Scientist: The target is a DUF1330 domain-containing protein from Rhizobium sp. NFR03. Its site spans a helical stretch, a loop and neighbouring strands, with charged residues around a nonpolar patch.

The target sequence is: MTASDNLQAMLNKAEEQLPDGEPIFMLNLLRYRHEATYENGEDFAPCSGREAYFTRYIPAFAKATEGYGIEPFWIGKVGSLLIAPPDELWDDIAIVRYPDFVTFRRMADSVEYHRDAEPHRLAALADWRLIASTQIPIPH

The starting design, an 88-residue minibinder, is: GLTPRQRRILDRLEELARHVRRSGGPGSSQAMMKLIVLFYKLEKSREKWAARRAAGLDGPDDRAAAAQELEDIEADIEAVVDEFGLPR

How do they meet?

Colleague: The binder's second helix lies across target F54, I58, F61, A62, P72 and I75. Nothing here is measured: the structures and all effects on binding are a model's predictions.

Scientist: The first candidate is E43S. Binder E43 forms a salt bridge with target K77. What happens?

Colleague: It ranks worse, so E43 stays. Serine makes no lasting contact, which suggests the charge pair is useful.

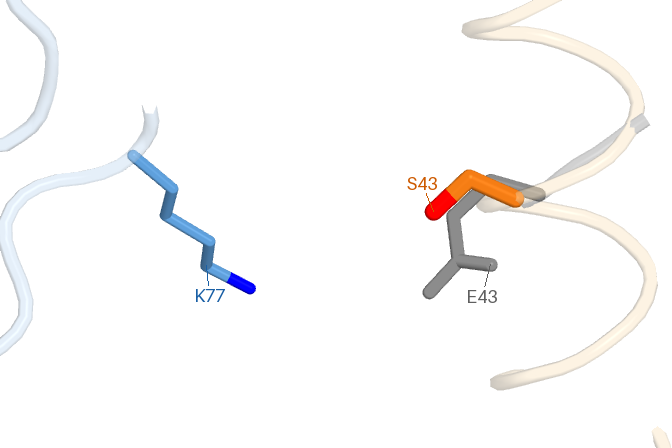
E43S beside target K77, with the old side chain gray, the new one orange and target residues blue. Here and below, any dashes link polar atoms that lie close in one sampled model; only those that persist from model to model count as bonds in the text.

Scientist: What about R21G/M32F/M33L/V37A? Binder R21 is off the interface, M32 touches target P72, M33 touches F61, A62 and P72, and V37 meets I58 and P59.

Colleague: It ranks far worse, and the model cannot place the binder reliably. Disturbed nonpolar packing may contribute, but no single replacement can be blamed.

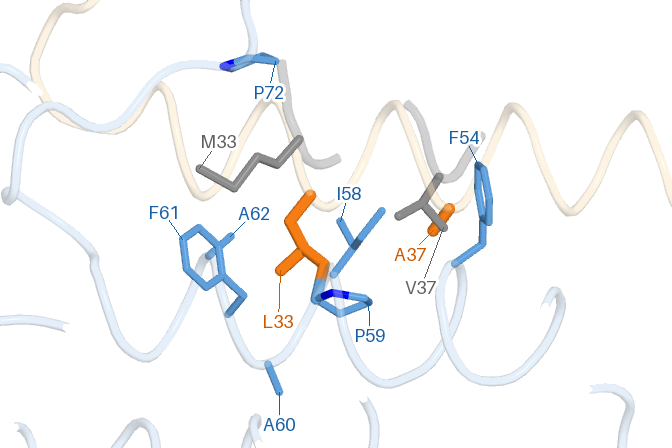
M33L and V37A near target I58, P59, F61, A62 and P72.

Scientist: And Q30Y? Binder Q30 rests against target A62 and E66 and hydrogen-bonds to the A62 backbone.

Colleague: It is predicted to weaken binding greatly. Tyrosine keeps both neighbours but loses the hydrogen bond, so the glutamine amide probably supplies something that bulk cannot.

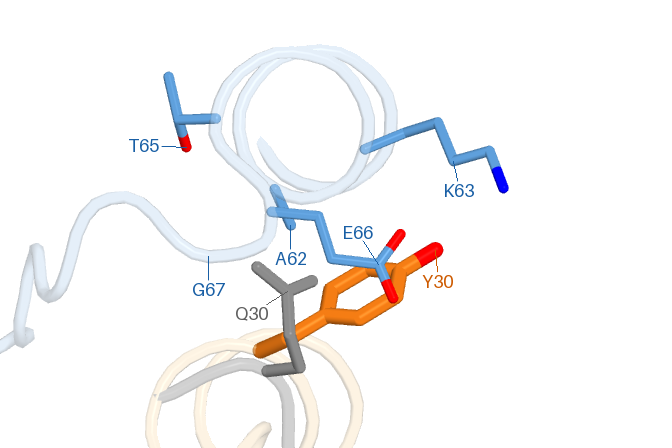
Q30Y beside target A62 and E66.

Scientist: How does M33W fare, replacing the methionine against target F61, A62 and P72?

Colleague: It ranks better and becomes the best design so far. Tryptophan keeps those contacts, reaches target I58, E71 and V96, and hydrogen-bonds to the I70 backbone. Its broad ring likely fills the hollow more completely, with its NH providing a polar anchor.

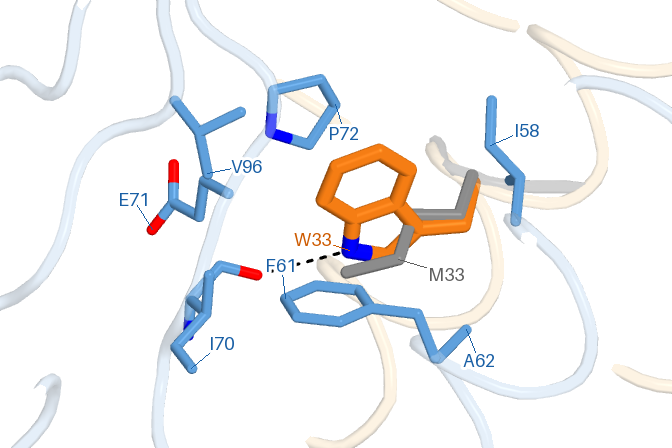
M33W among target I58, F61, A62, I70, E71, P72 and V96.

Scientist: On that background, what does M32K/D72Y/A79Y/E83L do? Binder M32 touches target P72, while the others sit on the third helix, off the interface.

Colleague: This set is predicted to strengthen binding, and all four join W33 in the best design so far. K32 still touches target P72 and adds a salt bridge to E71, while the other three make no steady contact. The charge pair is a plausible cause, though it is not isolated.

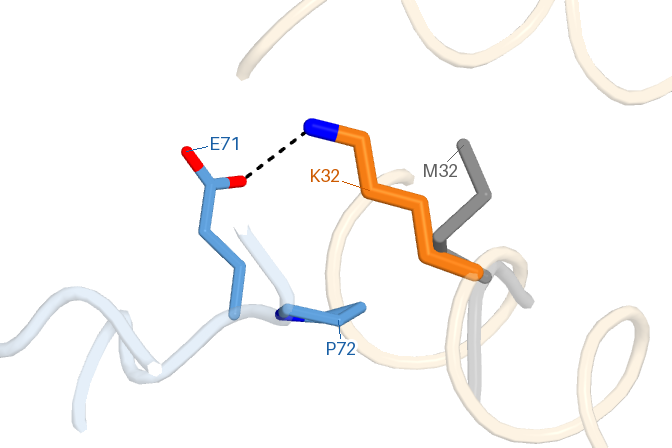
M32K beside target E71 and P72.

Scientist: Next is S29A/I36V/E43K/E47L. At this stage binder S29 hydrogen-bonds to target E71, I36 touches F54, P72 and I75, and E43 and E47 both pair with K77.

Colleague: It underperforms badly in silico. V36 keeps its neighbours, but the hydrogen bond and both bridges to target K77 vanish. Those losses may outweigh gains such as a bridge from binder K44 to target E51.

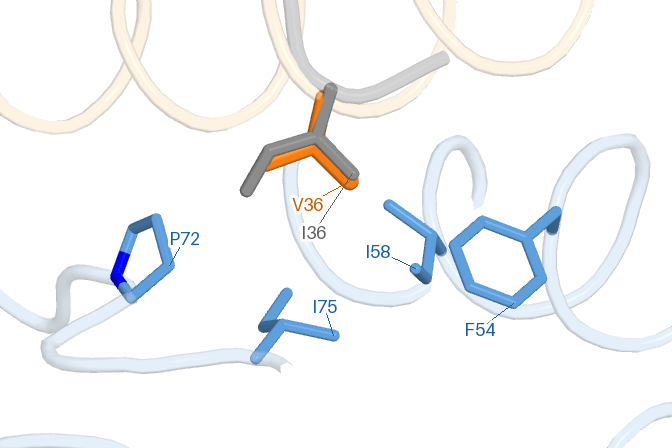
I36V among target F54, I58, P72 and I75.

Scientist: What of S29V/Q30R/I36M/E47M? The old residues supply hydrogen bonds to target E71 and A62, packing around F54, and a bridge to K77.

Colleague: By the model, it is much less likely to bind. R30 pairs with target E66, but both hydrogen bonds and the E47 bridge go. M36 trades target F54 for I58, and binder V37 loses I58 and P59, suggesting a poorly seated helix.

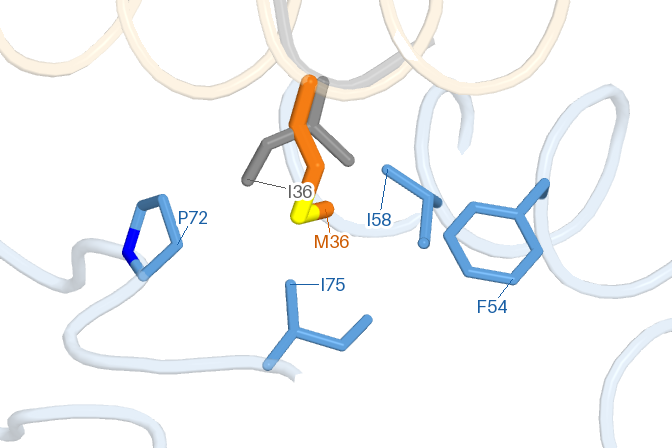
I36M among target F54, I58, P72 and I75.

Scientist: Consider S29Q/W33I/V37Q/E43Q. Binder S29 bonds to target E71, W33 fills the hollow by F61, V37 covers I58 and P59, and E43 pairs with K77.

Colleague: The candidate ranks far worse, and no dependable bound arrangement emerges. Removing the large ring while putting a polar group against nonpolar surface could undermine the interface's centre.

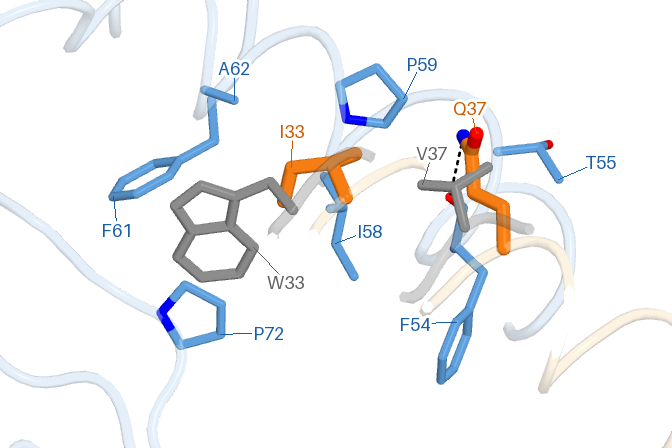
W33I and V37Q near target I58, P59, F61, A62 and P72.

Scientist: And K32R/W33Y/Y40E/K44R? Binder K32 pairs with target E71 beside the W33 hollow, Y40 lies on R50, E51, F54 and T55, and K44 grazes E51.

Colleague: These are predicted to be very harmful together, and the binder's position becomes uncertain. One possible factor is Y40E, which removes an aromatic surface and puts negative charge near target E51.

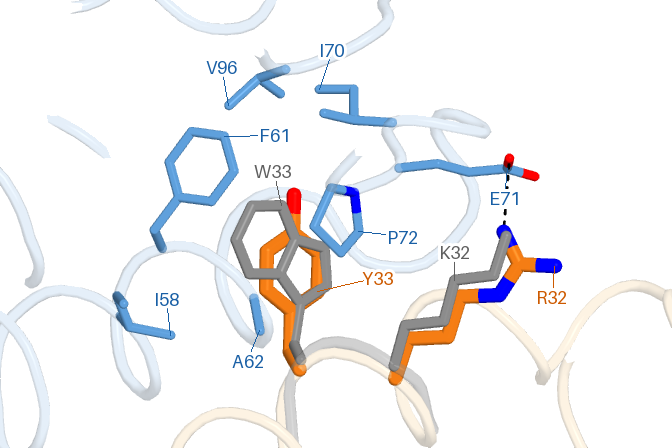
W33Y and K32R near target F61, I70, E71 and P72.

Scientist: How about S28N/Q30M/Y40W/K44P? Binder S28 has no steady partner, Q30 bonds to target A62, Y40 covers the patch around F54, and K44 brushes E51.

Colleague: It ranks far worse. W40 and M30 keep the old neighbours, but M30 loses the backbone bond, and neither N28 nor P44 engages the target. Proline may also distort the helix, though the effects cannot be separated.

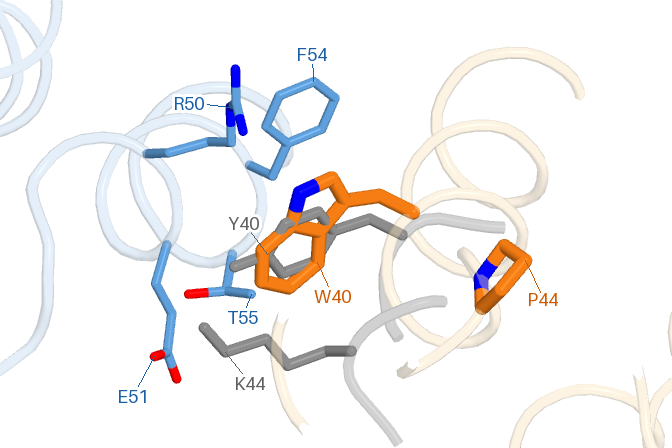
Y40W and K44P beside target R50, E51, F54 and T55.

Scientist: What happens with S29H/Q30F/W33H/Y40E? The first three hydrogen-bond to target E71, A62 and I70 respectively, and Y40 lies against E51 and its neighbours.

Colleague: Binding is predicted to weaken sharply, and the model finds no convincing placement. Probably too many anchoring side chains change at once.

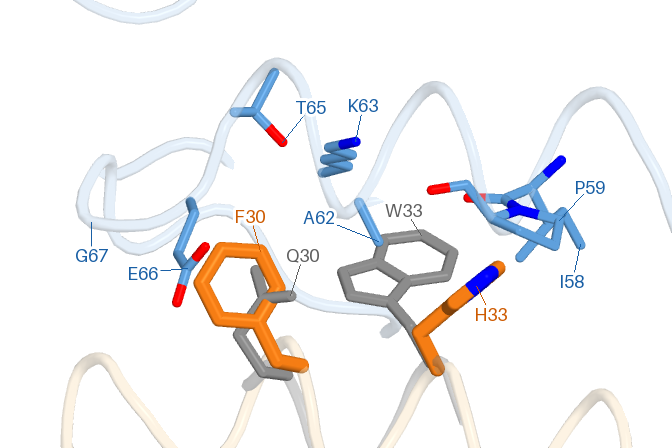
W33H and Q30F, overlaid on the earlier design's pose, near target I58, A62 and E66.

Scientist: And I77L? Binder I77 is in the third helix, without a target partner.

Colleague: It is predicted to be harmless but no help, so it is not kept. Leucine also stays off the target, and its similar chemistry presumably suits the fold.

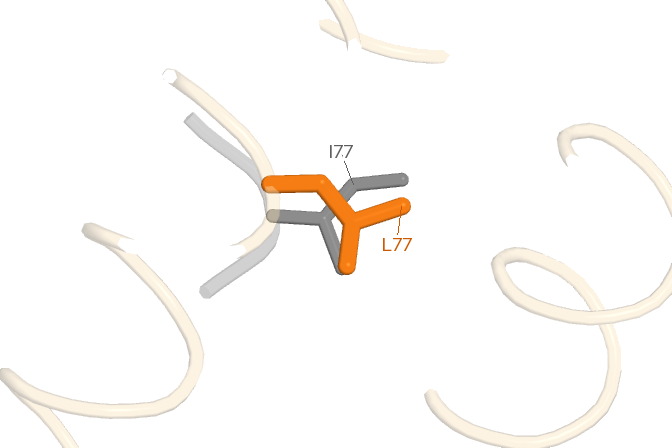
I77L, with no target residue near enough to draw.

Scientist: What about K44N, where the binder's lysine only skims target E51?

Colleague: It ranks about the same, and K44 stays. Asparagine makes no steady contact, so that glancing touch seems to contribute little.

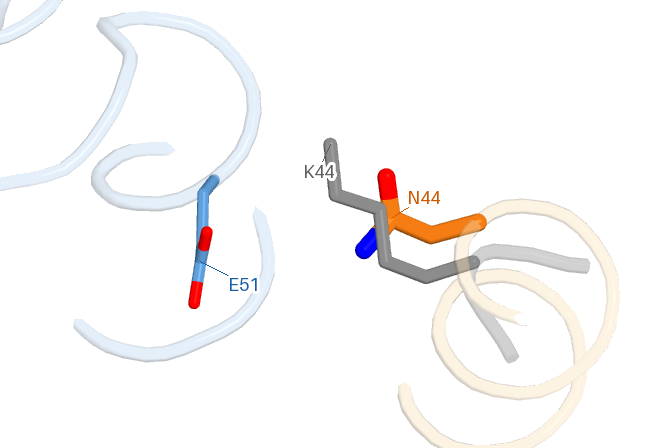
K44N near target E51.

Scientist: How does I36K do? Binder I36 sits against target F54, P72 and I75.

Colleague: The design becomes far less likely to bind, by the model, and has no reliable docked position. The likely cost is burying a charge among nonpolar side chains.

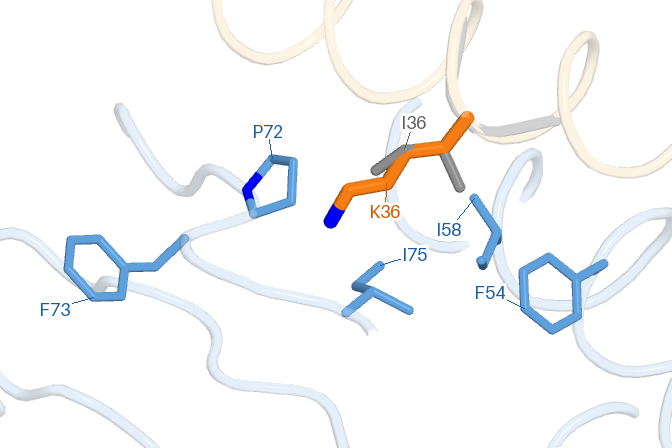
I36K, overlaid on the earlier design's pose, near target F54, P72 and I75.

Scientist: And I36V alone, against those same target residues?

Colleague: Its rank is essentially unchanged, and I36 is retained. Valine reaches all three, so a slightly smaller branched side chain appears sufficient. That points to the other replacements, or the combination, in S29A/I36V/E43K/E47L.

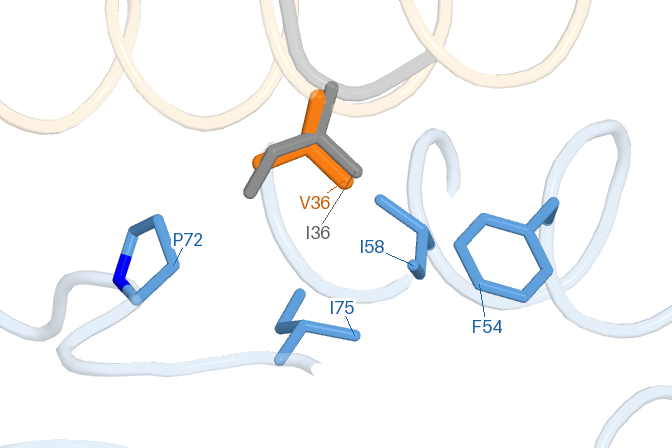
I36V beside target F54, I58, P72 and I75.

Scientist: Take S28K/Q30R/K32Y/W33F. Binder S28 is free, Q30 bonds to target A62, K32 pairs with E71, and W33 fills the hollow and bonds to I70.

Colleague: It underperforms by a wide margin in silico. K28 and R30 form bridges to target E71 and E66, but the K32 bridge and both backbone bonds disappear, and F33 falls short of target V96. New surface charge pairs apparently cannot make up for this.

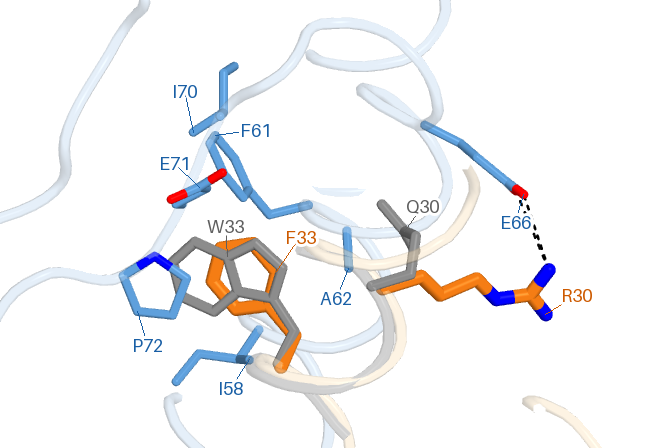
W33F and Q30R near target F61, A62, E66, I70 and P72.

Scientist: What does R7Q do? Binder R7, in the first helix, has no lasting target contact.

Colleague: The predicted effect is neutral, and it is not carried forward. Glutamine makes no contact either, which probably explains the result.

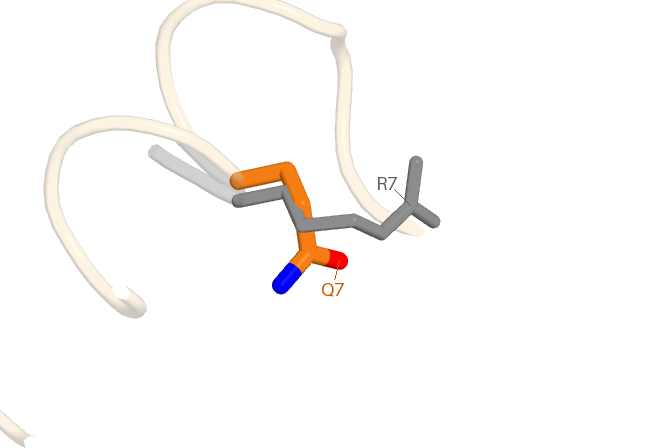
R7Q, with no target residue close enough to show.

Scientist: And W33M? Binder W33 touches target I58, F61, A62, I70, E71, P72 and V96, and bonds to the I70 backbone.

Colleague: It ranks far worse. Methionine keeps only F61, A62 and P72, and binder I36 loses target I75. Binder S29 picks up a bond to the I70 backbone, but that seems a poor substitute for the ring.

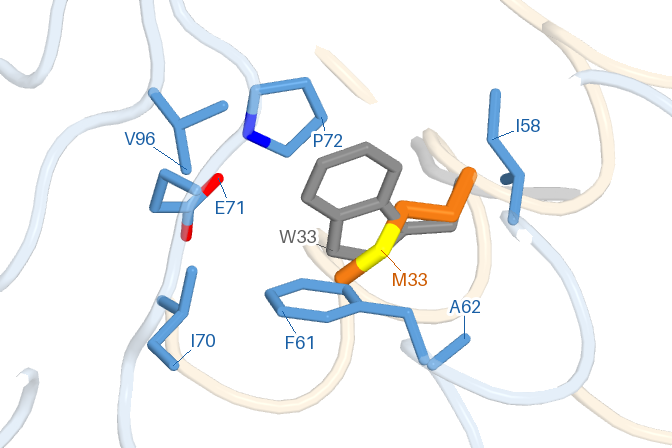
W33M among target I58, F61, A62, I70, E71, P72 and V96.

Scientist: Which design is best overall?

Colleague: The one carrying M32K/M33W/D72Y/A79Y/E83L, which ranks far better than the start and has a confidently predicted interface.

Its sequence is: GLTPRQRRILDRLEELARHVRRSGGPGSSQAKWKLIVLFYKLEKSREKWAARRAAGLDGPDDRAAAAQELEYIEADIEYVVDLFGLPR

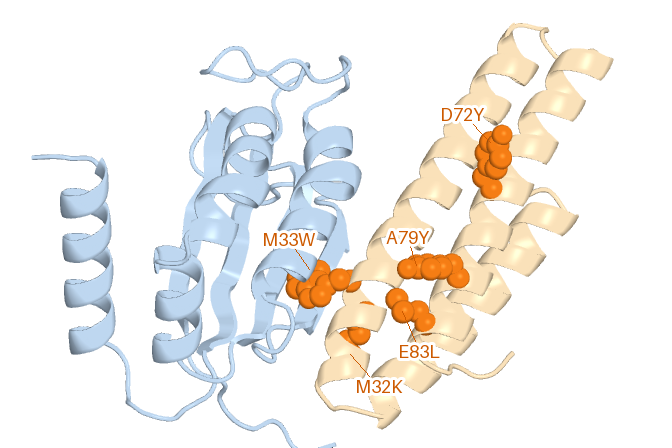
The final complex, with the target pale blue, the binder pale orange and side chains that differ from the start as orange spheres.

Scientist: So what does this target want from a binder?

Colleague: The predictions favor a helix with tryptophan at 33, filling the hollow by target F61 and bonding to the I70 backbone. Beside it they favor isoleucine or valine at 36. Binder V37 and Y40 extend the packing, though neither is changed alone.

Around that core, the favored polar pairs are binder Q30 with the target A62 backbone and binder E43 with target K77. Support is less direct for binder E47 with K77, and for binder S29 and K32 with target E71. Binder positions 7, 44 and 77 tolerate the single replacements seen here.

The predictions argue against shrinking W33, burying a charge at 36, trading the Q30 hydrogen bond for bulk, or removing the acid at 43.